# Substitutions in a nanobody designed against a fibronectin type-III domain-containing protein

The target was the fibronectin type-III domain-containing protein of *Caldanaerobacter subterraneus* subsp. *tengcongensis*.

Target sequence: MTVPDEPVGFWVESIPGNDHTLLLTWSETKGAKYYEIYLVSDSTYKFIASTDKLEYYVTNLSPNTKYTFALIAVNELGPSNFVTASSTTDRGGHHHHHH

Starting nanobody (numbered sequentially): QVQLVESGGGLVQAGGSLRLSCAVSGRTSSVIAMGWFRQAPGKEREFVATISAFSGRALYADSVKGRFTISRDTAKNMVFLQMNSLKIEDTALYYCAVVAVDLDNFTINLKVNNYWGQGTQVTVSS

The two are predicted to dock like this:
């Protein structure tokens, strides 16, 4: 038994019309019991959440801002190495444009 | 670059209890997981319990579920293993282990490193 493989298919997507939220998705990882999500910033990291699912919504973000996340898979022997993905939140404003 | 010091091992009769402690020092902010492993003479090292540094989610080997509890004190950088209802087959050298992010090259390689203590002996007698 070994630590889980590094996650694959890790994507971060903006949500049109929601300038404070990003959607994280990834593929099921061989050997994983659960996943942990981190926010990466300036050679530092901050724990966001753990989950058994293959998706996560990160909320309370700033509009029009690039965020980089790191994901690990975890099992009994420990975590995988990190993988990263980035996206930019939707553009916000004092007055939202409606179409 | 963390250091680990285990304590709390000893001789105990079957059915008894022990609490193992592991002090983690050095670059403790880099630690993302901690755990306990054990090795009996002539056997391979085996997983006992692990805990996430942040979420507190724990995983246990089937052989210890319901008898052992892993926990941590975040403020003191300590990890513990409470061992109850001890059996003769629990006799082993118990190792504290941590997994830490390589902060010196974080943005380049995003790798983790494993660190091990020297172990503390637990001997369960009839």
């Amino acid at each position: 038994m070994t630590v889980p493989d590094e996650p694959v298919g890790f994507w971060v997507e903006s949500i049109p019309g929601n300038d404070h939220t990003l959607l994280l998705t990834w593929s099921e990882t061989k050997g994983a019991k659960y996943y942990e999500i981190y926010l990466v910033s300036d050679s530092t990291y901050k724990f966001i959440a753990s989950t058994d699912k293959l998706e996560y919504y990160v909320t309370n973000l700033s509009p029009n801002t690039k965020y980089t996340f790191a994901l690990i898979a975890v099992n009994e022997l420990g975590p995988s190495n990190f993988v990263t993905a980035s996206s930019t939140t939707d553009r916000g404003g004092h007055h939202h444009h409606h179409h | 670059q963390v250091q680990l010091v285990e304590s709390g091992g000893g001789l105990v009769q079957a059915g008894g209890s022990l609490r193992l402690s592991c002090a983690v020092s050095g670059r403790t902010s880099s630690v993302i997981a901690m755990g306990w492993f054990r090795q009996a003479p002539g056997k391979e090292r085996e997983f006992v319990a692990t805990i996430s540094a942040f979420s507190g989610r724990a995983l246990y080997a089937d052989s210890v579920k319901g008898r052992f509890t892993i926990s941590r004190d975040t403020a003191k950088n300590m990890v513990f293993l409470q061992m109850n209802s001890l059996k003769i087959e629990d006799t082993a050298l118990y190792y504290c282990a941590v997994v830490a992010v390589d902060l010196d090259n974080f943005t380049i390689n995003l790798k983790v490193n494993n660190y091990w203590g020297q172990g503390t002996q637990v001997t369960v007698s009839s």

All structures and binding outcomes were computed predictions, and none was tested experimentally.

## Trial 1

Changing serine 29 to threonine, leucine 59 to arginine, phenylalanine 106 to tryptophan and valine 112 to leucine likely made the binder much looser than the parent sequence. No reliable pose emerged. The original residues had contacted widely spread sites, including target Tyr45 and Phe82. Arginine in place of Leu59, which lay against target Lys33, may have introduced charge repulsion, but no substitution could be singled out.

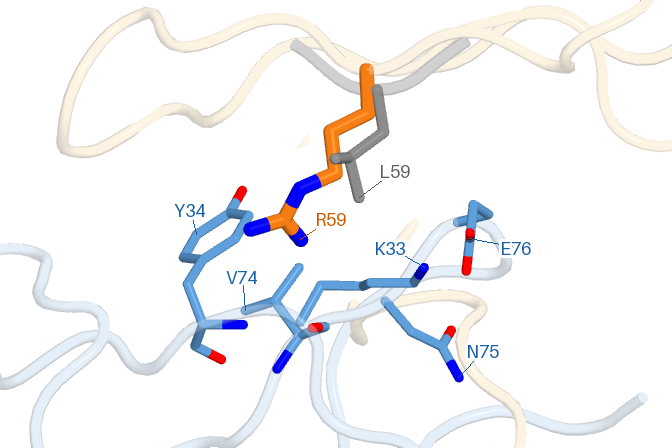
Leucine 59 to arginine, overlaid on the parent pose near target Lys33, Tyr34 and Glu76, with the old side chain gray, the new one orange and target residues blue. Throughout, dashed lines are the polar contacts of just the one model drawn; the description keeps to bonds found in a majority of the models.

## Trial 2

Following substitution of phenylalanine 54 to proline, the binder was predicted to bind far more tightly. This CDR2 residue gave up contacts with target Tyr38 and Tyr45 but still touched target Phe47, while binder Thr50 gained a hydrogen bond to the target Glu76 backbone. The compact, rigid proline may have seated the loop better. This variant became the parent sequence.

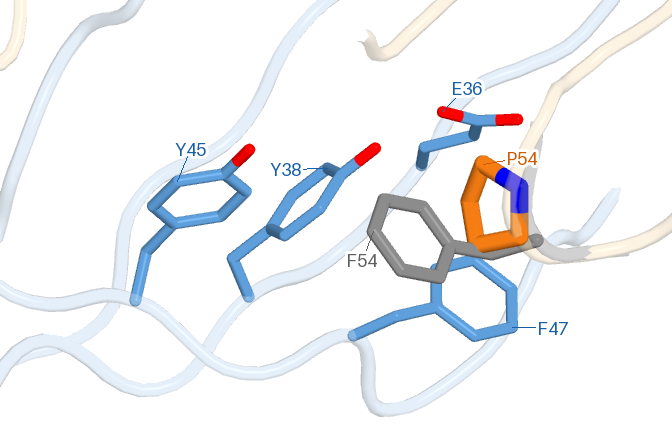
Phenylalanine 54 to proline, with target Tyr38, Tyr45 and Phe47.

## Trial 3

In the serine 55 to leucine variant, predicted recognition of the target was much poorer. Ser55 in CDR2 had rested against target Phe47, and with leucine the complex could not be modelled confidently. Although leucine often suits aromatic surfaces, there may have been too little room here.

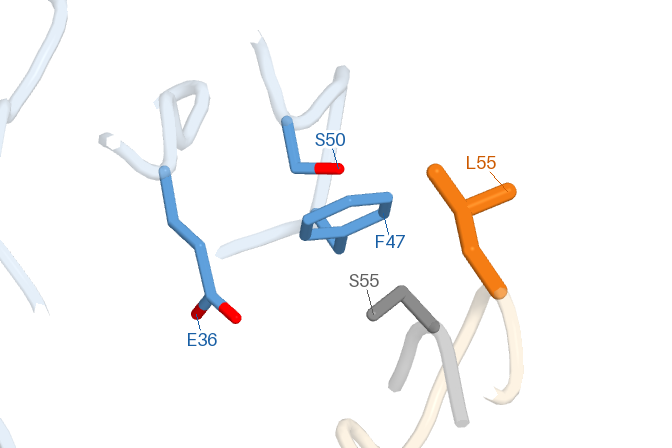
Serine 55 to leucine, with target Glu36, Phe47 and Ser50.

## Trial 4

The model indicated that changing leucine 110 to glycine greatly weakened the interface. The backbone hydrogen bond from this CDR3 position to target Phe82 survived, but packing against target Phe82 and Thr84 disappeared. In this parent sequence, backbone pairing apparently needed the support of a nonpolar side chain.

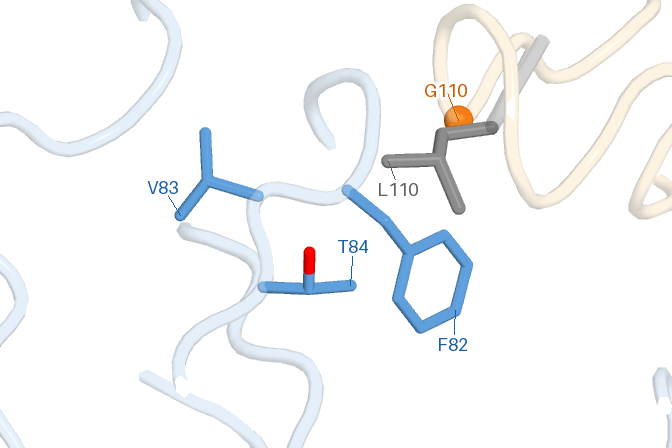
Leucine 110 to glycine, with target Phe82 and Thr84.

## Trial 5

Changing valine 31 to isoleucine, proline 54 to phenylalanine, valine 99 to proline and leucine 103 to alanine likely produced a far looser binder. No dependable pose was found. Binder Val99 had covered target Pro79, and Leu103 had leaned on target Tyr45. Undoing the favorable Pro54 plausibly contributed, although the four effects were inseparable.

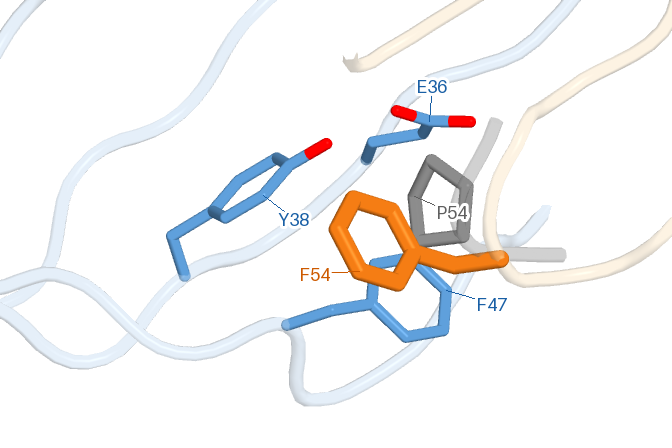
Proline 54 to phenylalanine, with target Glu36, Tyr38 and Phe47.

## Trial 6

After substitution of arginine 57 to valine, the binder was expected to bind less tightly. Both residues packed against target Tyr34, but short, uncharged valine could not reproduce the salt bridge to target Asp52. This CDR2 position thus appeared to contribute through charge as well as packing.

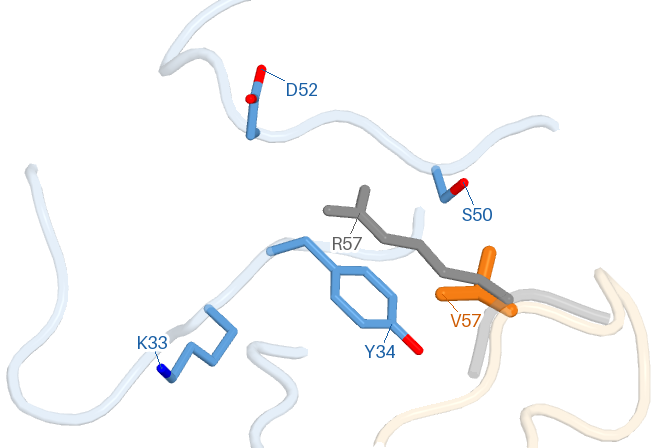
Arginine 57 to valine, with target Tyr34 and Asp52.

## Trial 7

In the valine 31 to glycine variant, modelled recognition was far poorer. Val31 had only grazed target Tyr45, so direct contact did not explain why a reliable pose was lost. Glycine may have left CDR1 too flexible or poorly supported.

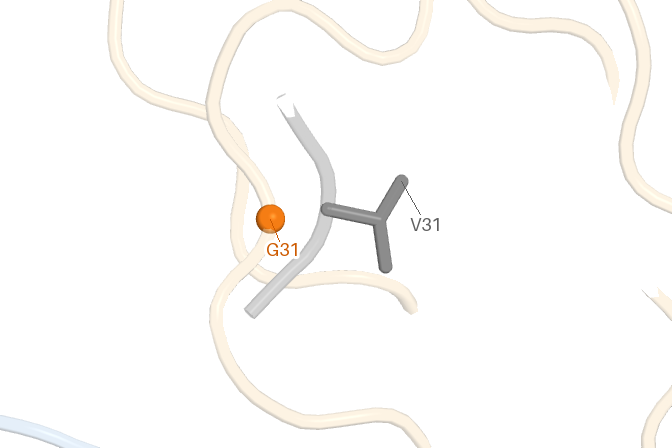
Valine 31 to glycine, overlaid on the parent pose, with no target residue near enough to draw.

## Trial 8

According to the model, changing serine 52 to glycine, valine 99 to leucine, phenylalanine 106 to serine and valine 112 to threonine severely weakened the interface. The binding pose became uncertain. Glycine lacked the hydroxyl with which binder Ser52 could bond to target Glu36, and serine lacked the ring that binder Phe106 had laid against target Val40, Tyr45 and Phe82. Individual contributions remained unresolved.

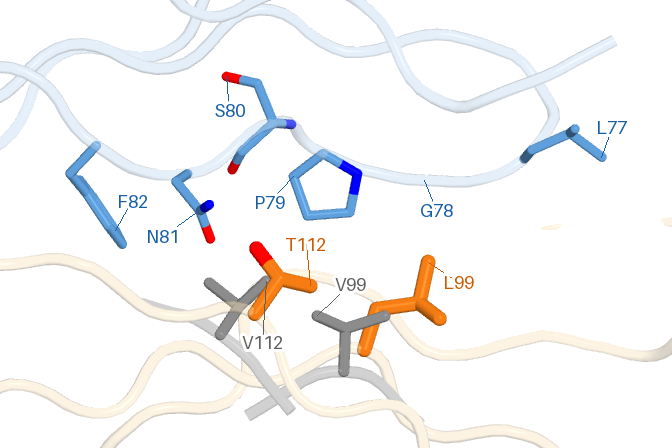
Valine 112 to threonine and valine 99 to leucine, overlaid on the parent pose near target Pro79, Asn81 and Phe82.

## Trial 9

Changing valine 99 to glutamate likely made the binder much looser. Val99 in CDR3 had made a nonpolar contact with target Pro79, whereas the variant had no credible pose. Burying a carboxylate against a proline ring, which offers no compensating charge or hydrogen bond, was probably costly.

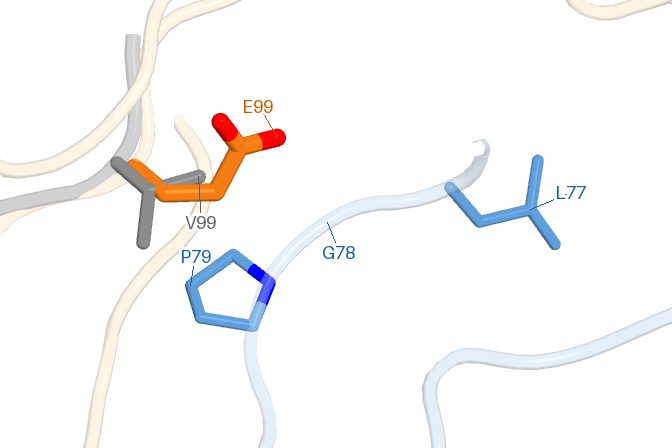
Valine 99 to glutamate, with target Leu77, Gly78 and Pro79.

## Trial 10

Following changes of arginine 57 to lysine, valine 99 to threonine, leucine 103 to proline and threonine 107 to aspartate, predicted binding was far weaker. Lys57 did not retain the salt bridge to target Asp52 despite its positive charge. Thr99 still touched target Pro79, but neither Pro103 nor Asp107 made steady contact. Target Tyr45 lost its contacts with binder residues 29, 32 and 103, so the damage appeared to be distributed.

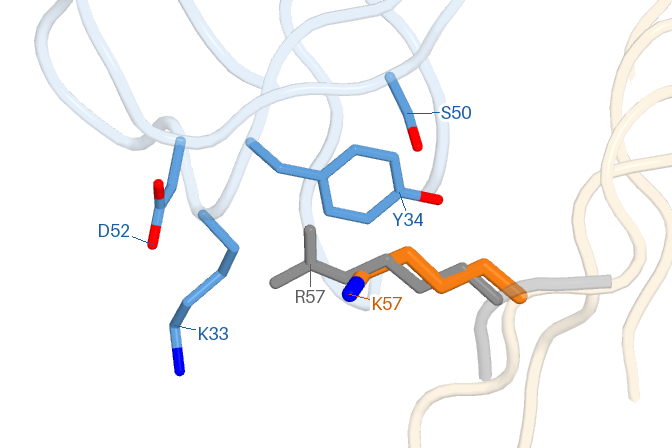
Arginine 57 to lysine, with target Tyr34 and Asp52.

## Trial 11

In the phenylalanine 106 to isoleucine variant, predicted recognition was poorer. This CDR3 residue shifted from target Val40, Tyr45 and Phe82 to target Ser43, Thr44 and Tyr45, a more polar surface less suited to a hydrocarbon side chain. Binder Ser29 and Ile32 also lost contact with target Tyr45, suggesting that the disturbance reached CDR1.

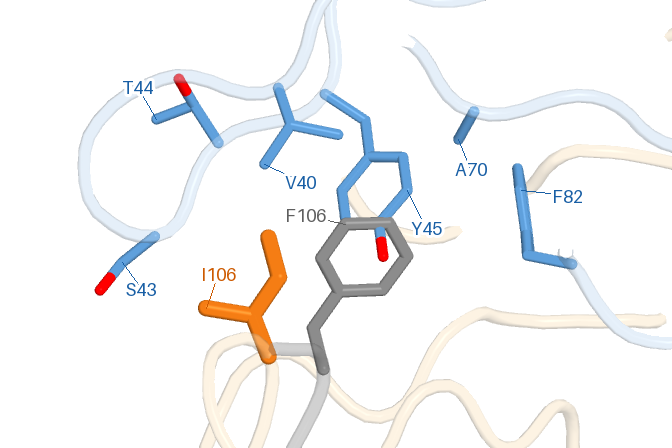
Phenylalanine 106 to isoleucine, with target Val40, Ser43, Thr44, Tyr45 and Phe82.

## Trial 12

The model indicated that changing valine 101 to methionine greatly weakened the interface. Methionine kept this CDR3 position's contacts with target Tyr45 and Phe82 and also reached target Tyr38. However, binder Ile32 left target Tyr45 and binder Ala33 left target Pro79. The longer side chain may have gained its contact by displacing CDR1.

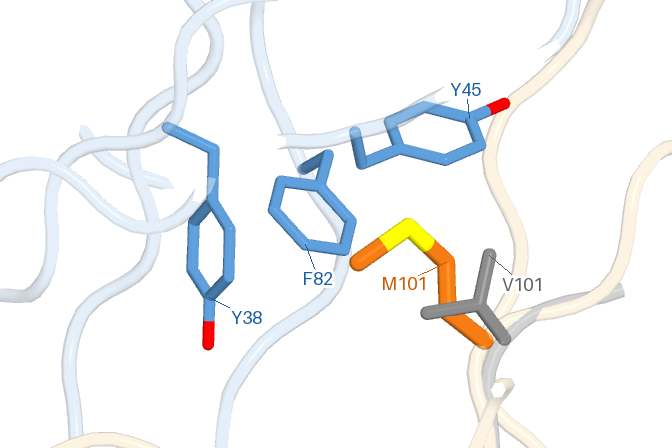
Valine 101 to methionine, with target Tyr38, Tyr45 and Phe82.

## Trial 13

Changing serine 55 to asparagine, leucine 103 to glutamate, leucine 110 to histidine and valine 112 to alanine likely gave a much looser binder. It could not be placed confidently on the target. All four original residues had touched aromatic rings (target Phe47, Tyr45 or Phe82), and their replacements were bulkier, more polar or shorter. Any of these changes could have disrupted packing.

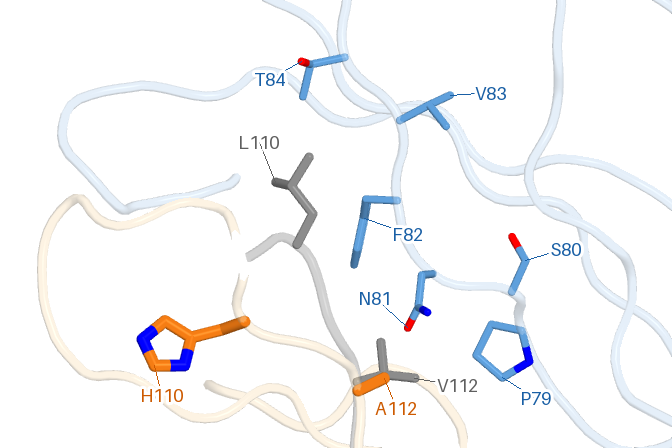
Leucine 110 to histidine and valine 112 to alanine, overlaid on the parent pose near target Asn81, Phe82 and Thr84.

## Trial 14

Following changes of alanine 33 to phenylalanine, valine 101 to proline, asparagine 105 to glycine and asparagine 114 to tyrosine, the binder was predicted to bind more tightly. In CDR1, Ala33 had touched only target Pro79, whereas Phe33 also covered target Val74, Leu77 and Gly78, a nonpolar patch suited to its ring. In CDR3, Tyr114 added a hydrogen bond to the target Leu77 backbone, Pro101 retained target Tyr45 and Phe82, and position 105 still made no steady contact.

Binder Ile32 moved from target Tyr45 to Tyr38, while binder Ser29 and Leu59 lost contact with target Tyr45 and Tyr34, respectively. No substitution's effect was isolated, and all four entered the parent sequence.

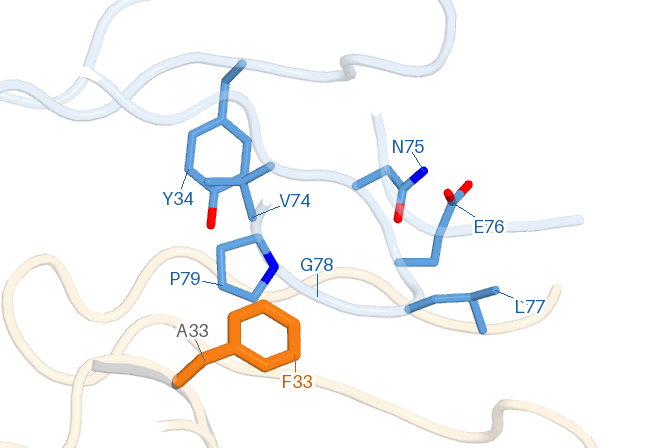
Alanine 33 to phenylalanine, with target Val74, Leu77, Gly78 and Pro79.

## Trial 15

In the valine 112 to arginine variant, predicted recognition was essentially intact. Arginine gave up this CDR3 position's hydrogen bond to target Asn81 and packing against target Phe82. Binder Leu110 lost its backbone pairing but gained contacts with target Pro79 and Asn81, which may have compensated. The parent sequence was retained.

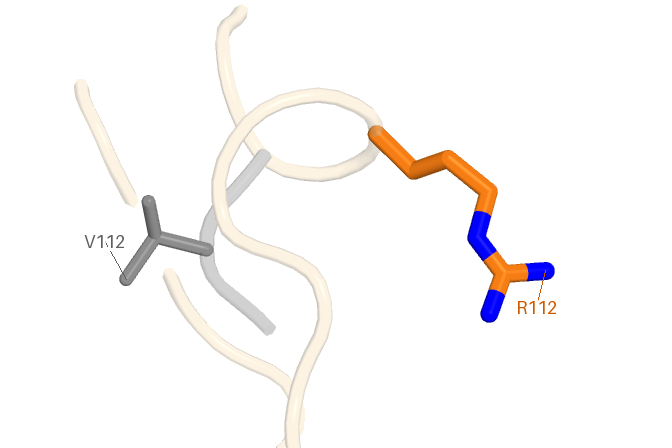
Valine 112 to arginine, with the parent binder overlaid on the new pose and no target residue near enough to draw.

## Trial 16

In the model, changing serine 30 to glycine, proline 54 to alanine, alanine 100 to valine and leucine 110 to isoleucine weakened the interface. Positions 30 and 100 remained without steady contact, Ala54 still touched target Phe47, and Ile110 added target Tyr45. Binder Ser55 and Ile108 gained hydrogen bonds to target Glu36 and Thr84, respectively, while binder Ile32 left target Tyr38. These contacts did not readily explain the decline, which might have reflected greater loop flexibility.

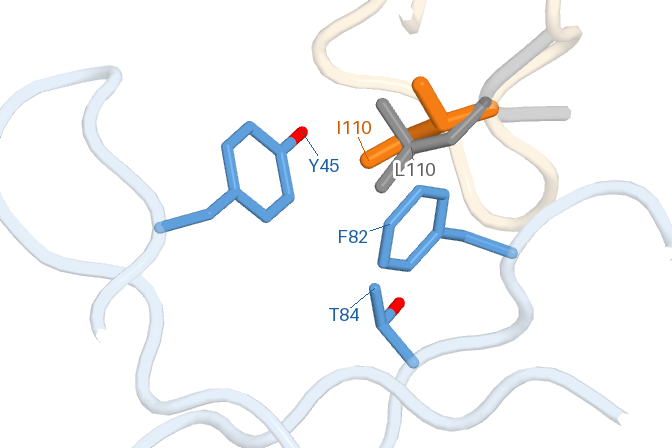
Leucine 110 to isoleucine, with target Tyr45, Phe82 and Thr84.

## Trial 17

Changing serine 55 to glycine, proline 101 to phenylalanine, phenylalanine 106 to tryptophan and leucine 110 to valine likely made the binder looser. Gly55 only brushed target Phe47, and binder Phe47 in the framework lost contact with target Leu77. The larger Phe101 reached no new target residue, and position 106 remained peripheral. Added contacts from binder Val110 to target Tyr45 and binder Pro54 to target Tyr38 apparently did not compensate.

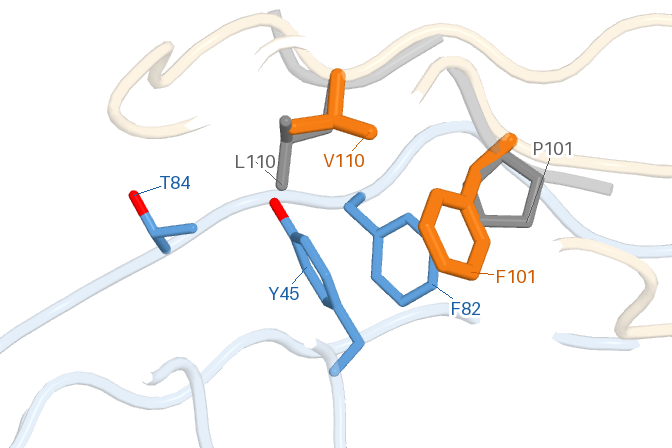
Leucine 110 to valine and proline 101 to phenylalanine, with target Tyr45, Phe82 and Thr84.

## Trial 18

Following substitution of leucine 110 to glycine, the binder was expected to bind about as tightly as the parent sequence, which was retained. Glycine lost packing against target Phe82 but preserved the backbone pairing and added a hydrogen bond to target Tyr45. Unlike in trial 4, there was also no contact with target Thr84 to lose. The cost of this substitution therefore seemed to depend on its surroundings.

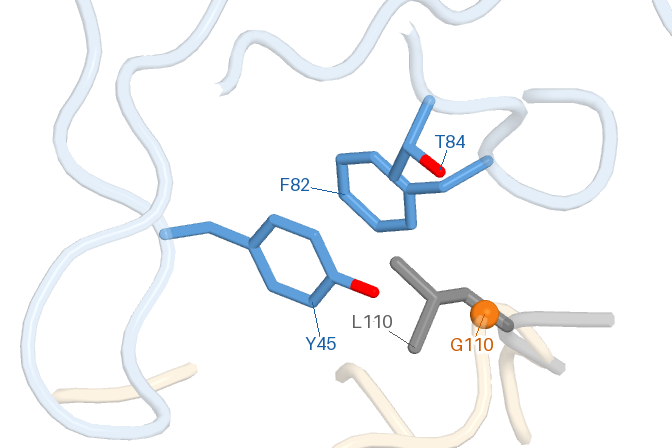
Leucine 110 to glycine, with target Tyr45, Phe82 and Thr84.

## Resulting design and target preferences

The best design came from trial 14 and carried Phe33, Pro54, Pro101, Gly105 and Tyr114. Its interface was modelled confidently, and it was predicted to bind far better than the starting nanobody.

Final sequence: QVQLVESGGGLVQAGGSLRLSCAVSGRTSSVIFMGWFRQAPGKEREFVATISAPSGRALYADSVKGRFTISRDTAKNMVFLQMNSLKIEDTALYYCAVVAPDLDGFTINLKVNYYWGQGTQVTVSS

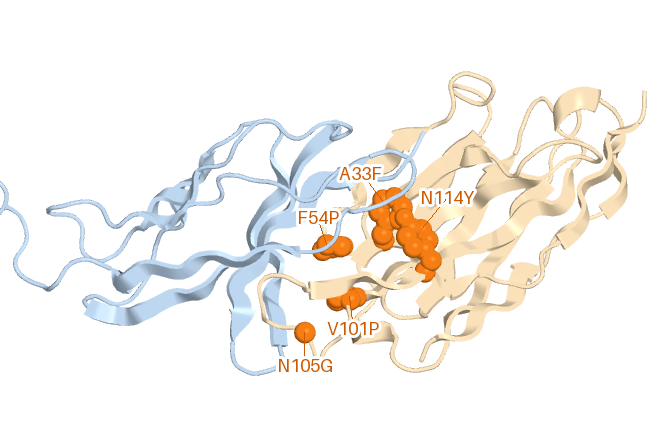
The whole final complex, with the target pale blue, the binder pale orange and side chains differing from the start as orange spheres.

The predictions favored nonpolar coverage of the target surface from Val74 to Pro79. Binder Phe33, Val99 and framework Phe37 and Phe47 provided it, while binder Thr50 and Tyr114 hydrogen-bonded to the exposed target backbone. Target Tyr38, Tyr45 and Phe82 were best met by compact nonpolar residues such as binder Ile32 and Pro101, and target Phe47 by small ones such as binder Pro54 and Ser55.

The favored polar contacts included binder Ser52 with target Glu36 and binder Arg57 with target Asp52, a salt bridge that neither valine nor lysine preserved. Binder positions 110 and 112 made backbone hydrogen bonds to target Phe82 and Asn81 but tolerated individual substitutions in the final design.

The predictions disfavored phenylalanine at binder position 54, leucine at 55, methionine at 101, isoleucine at 106, negative charge at 99 and glycine at 31. Added contacts did not by themselves improve predicted binding, particularly when neighboring loops lost theirs.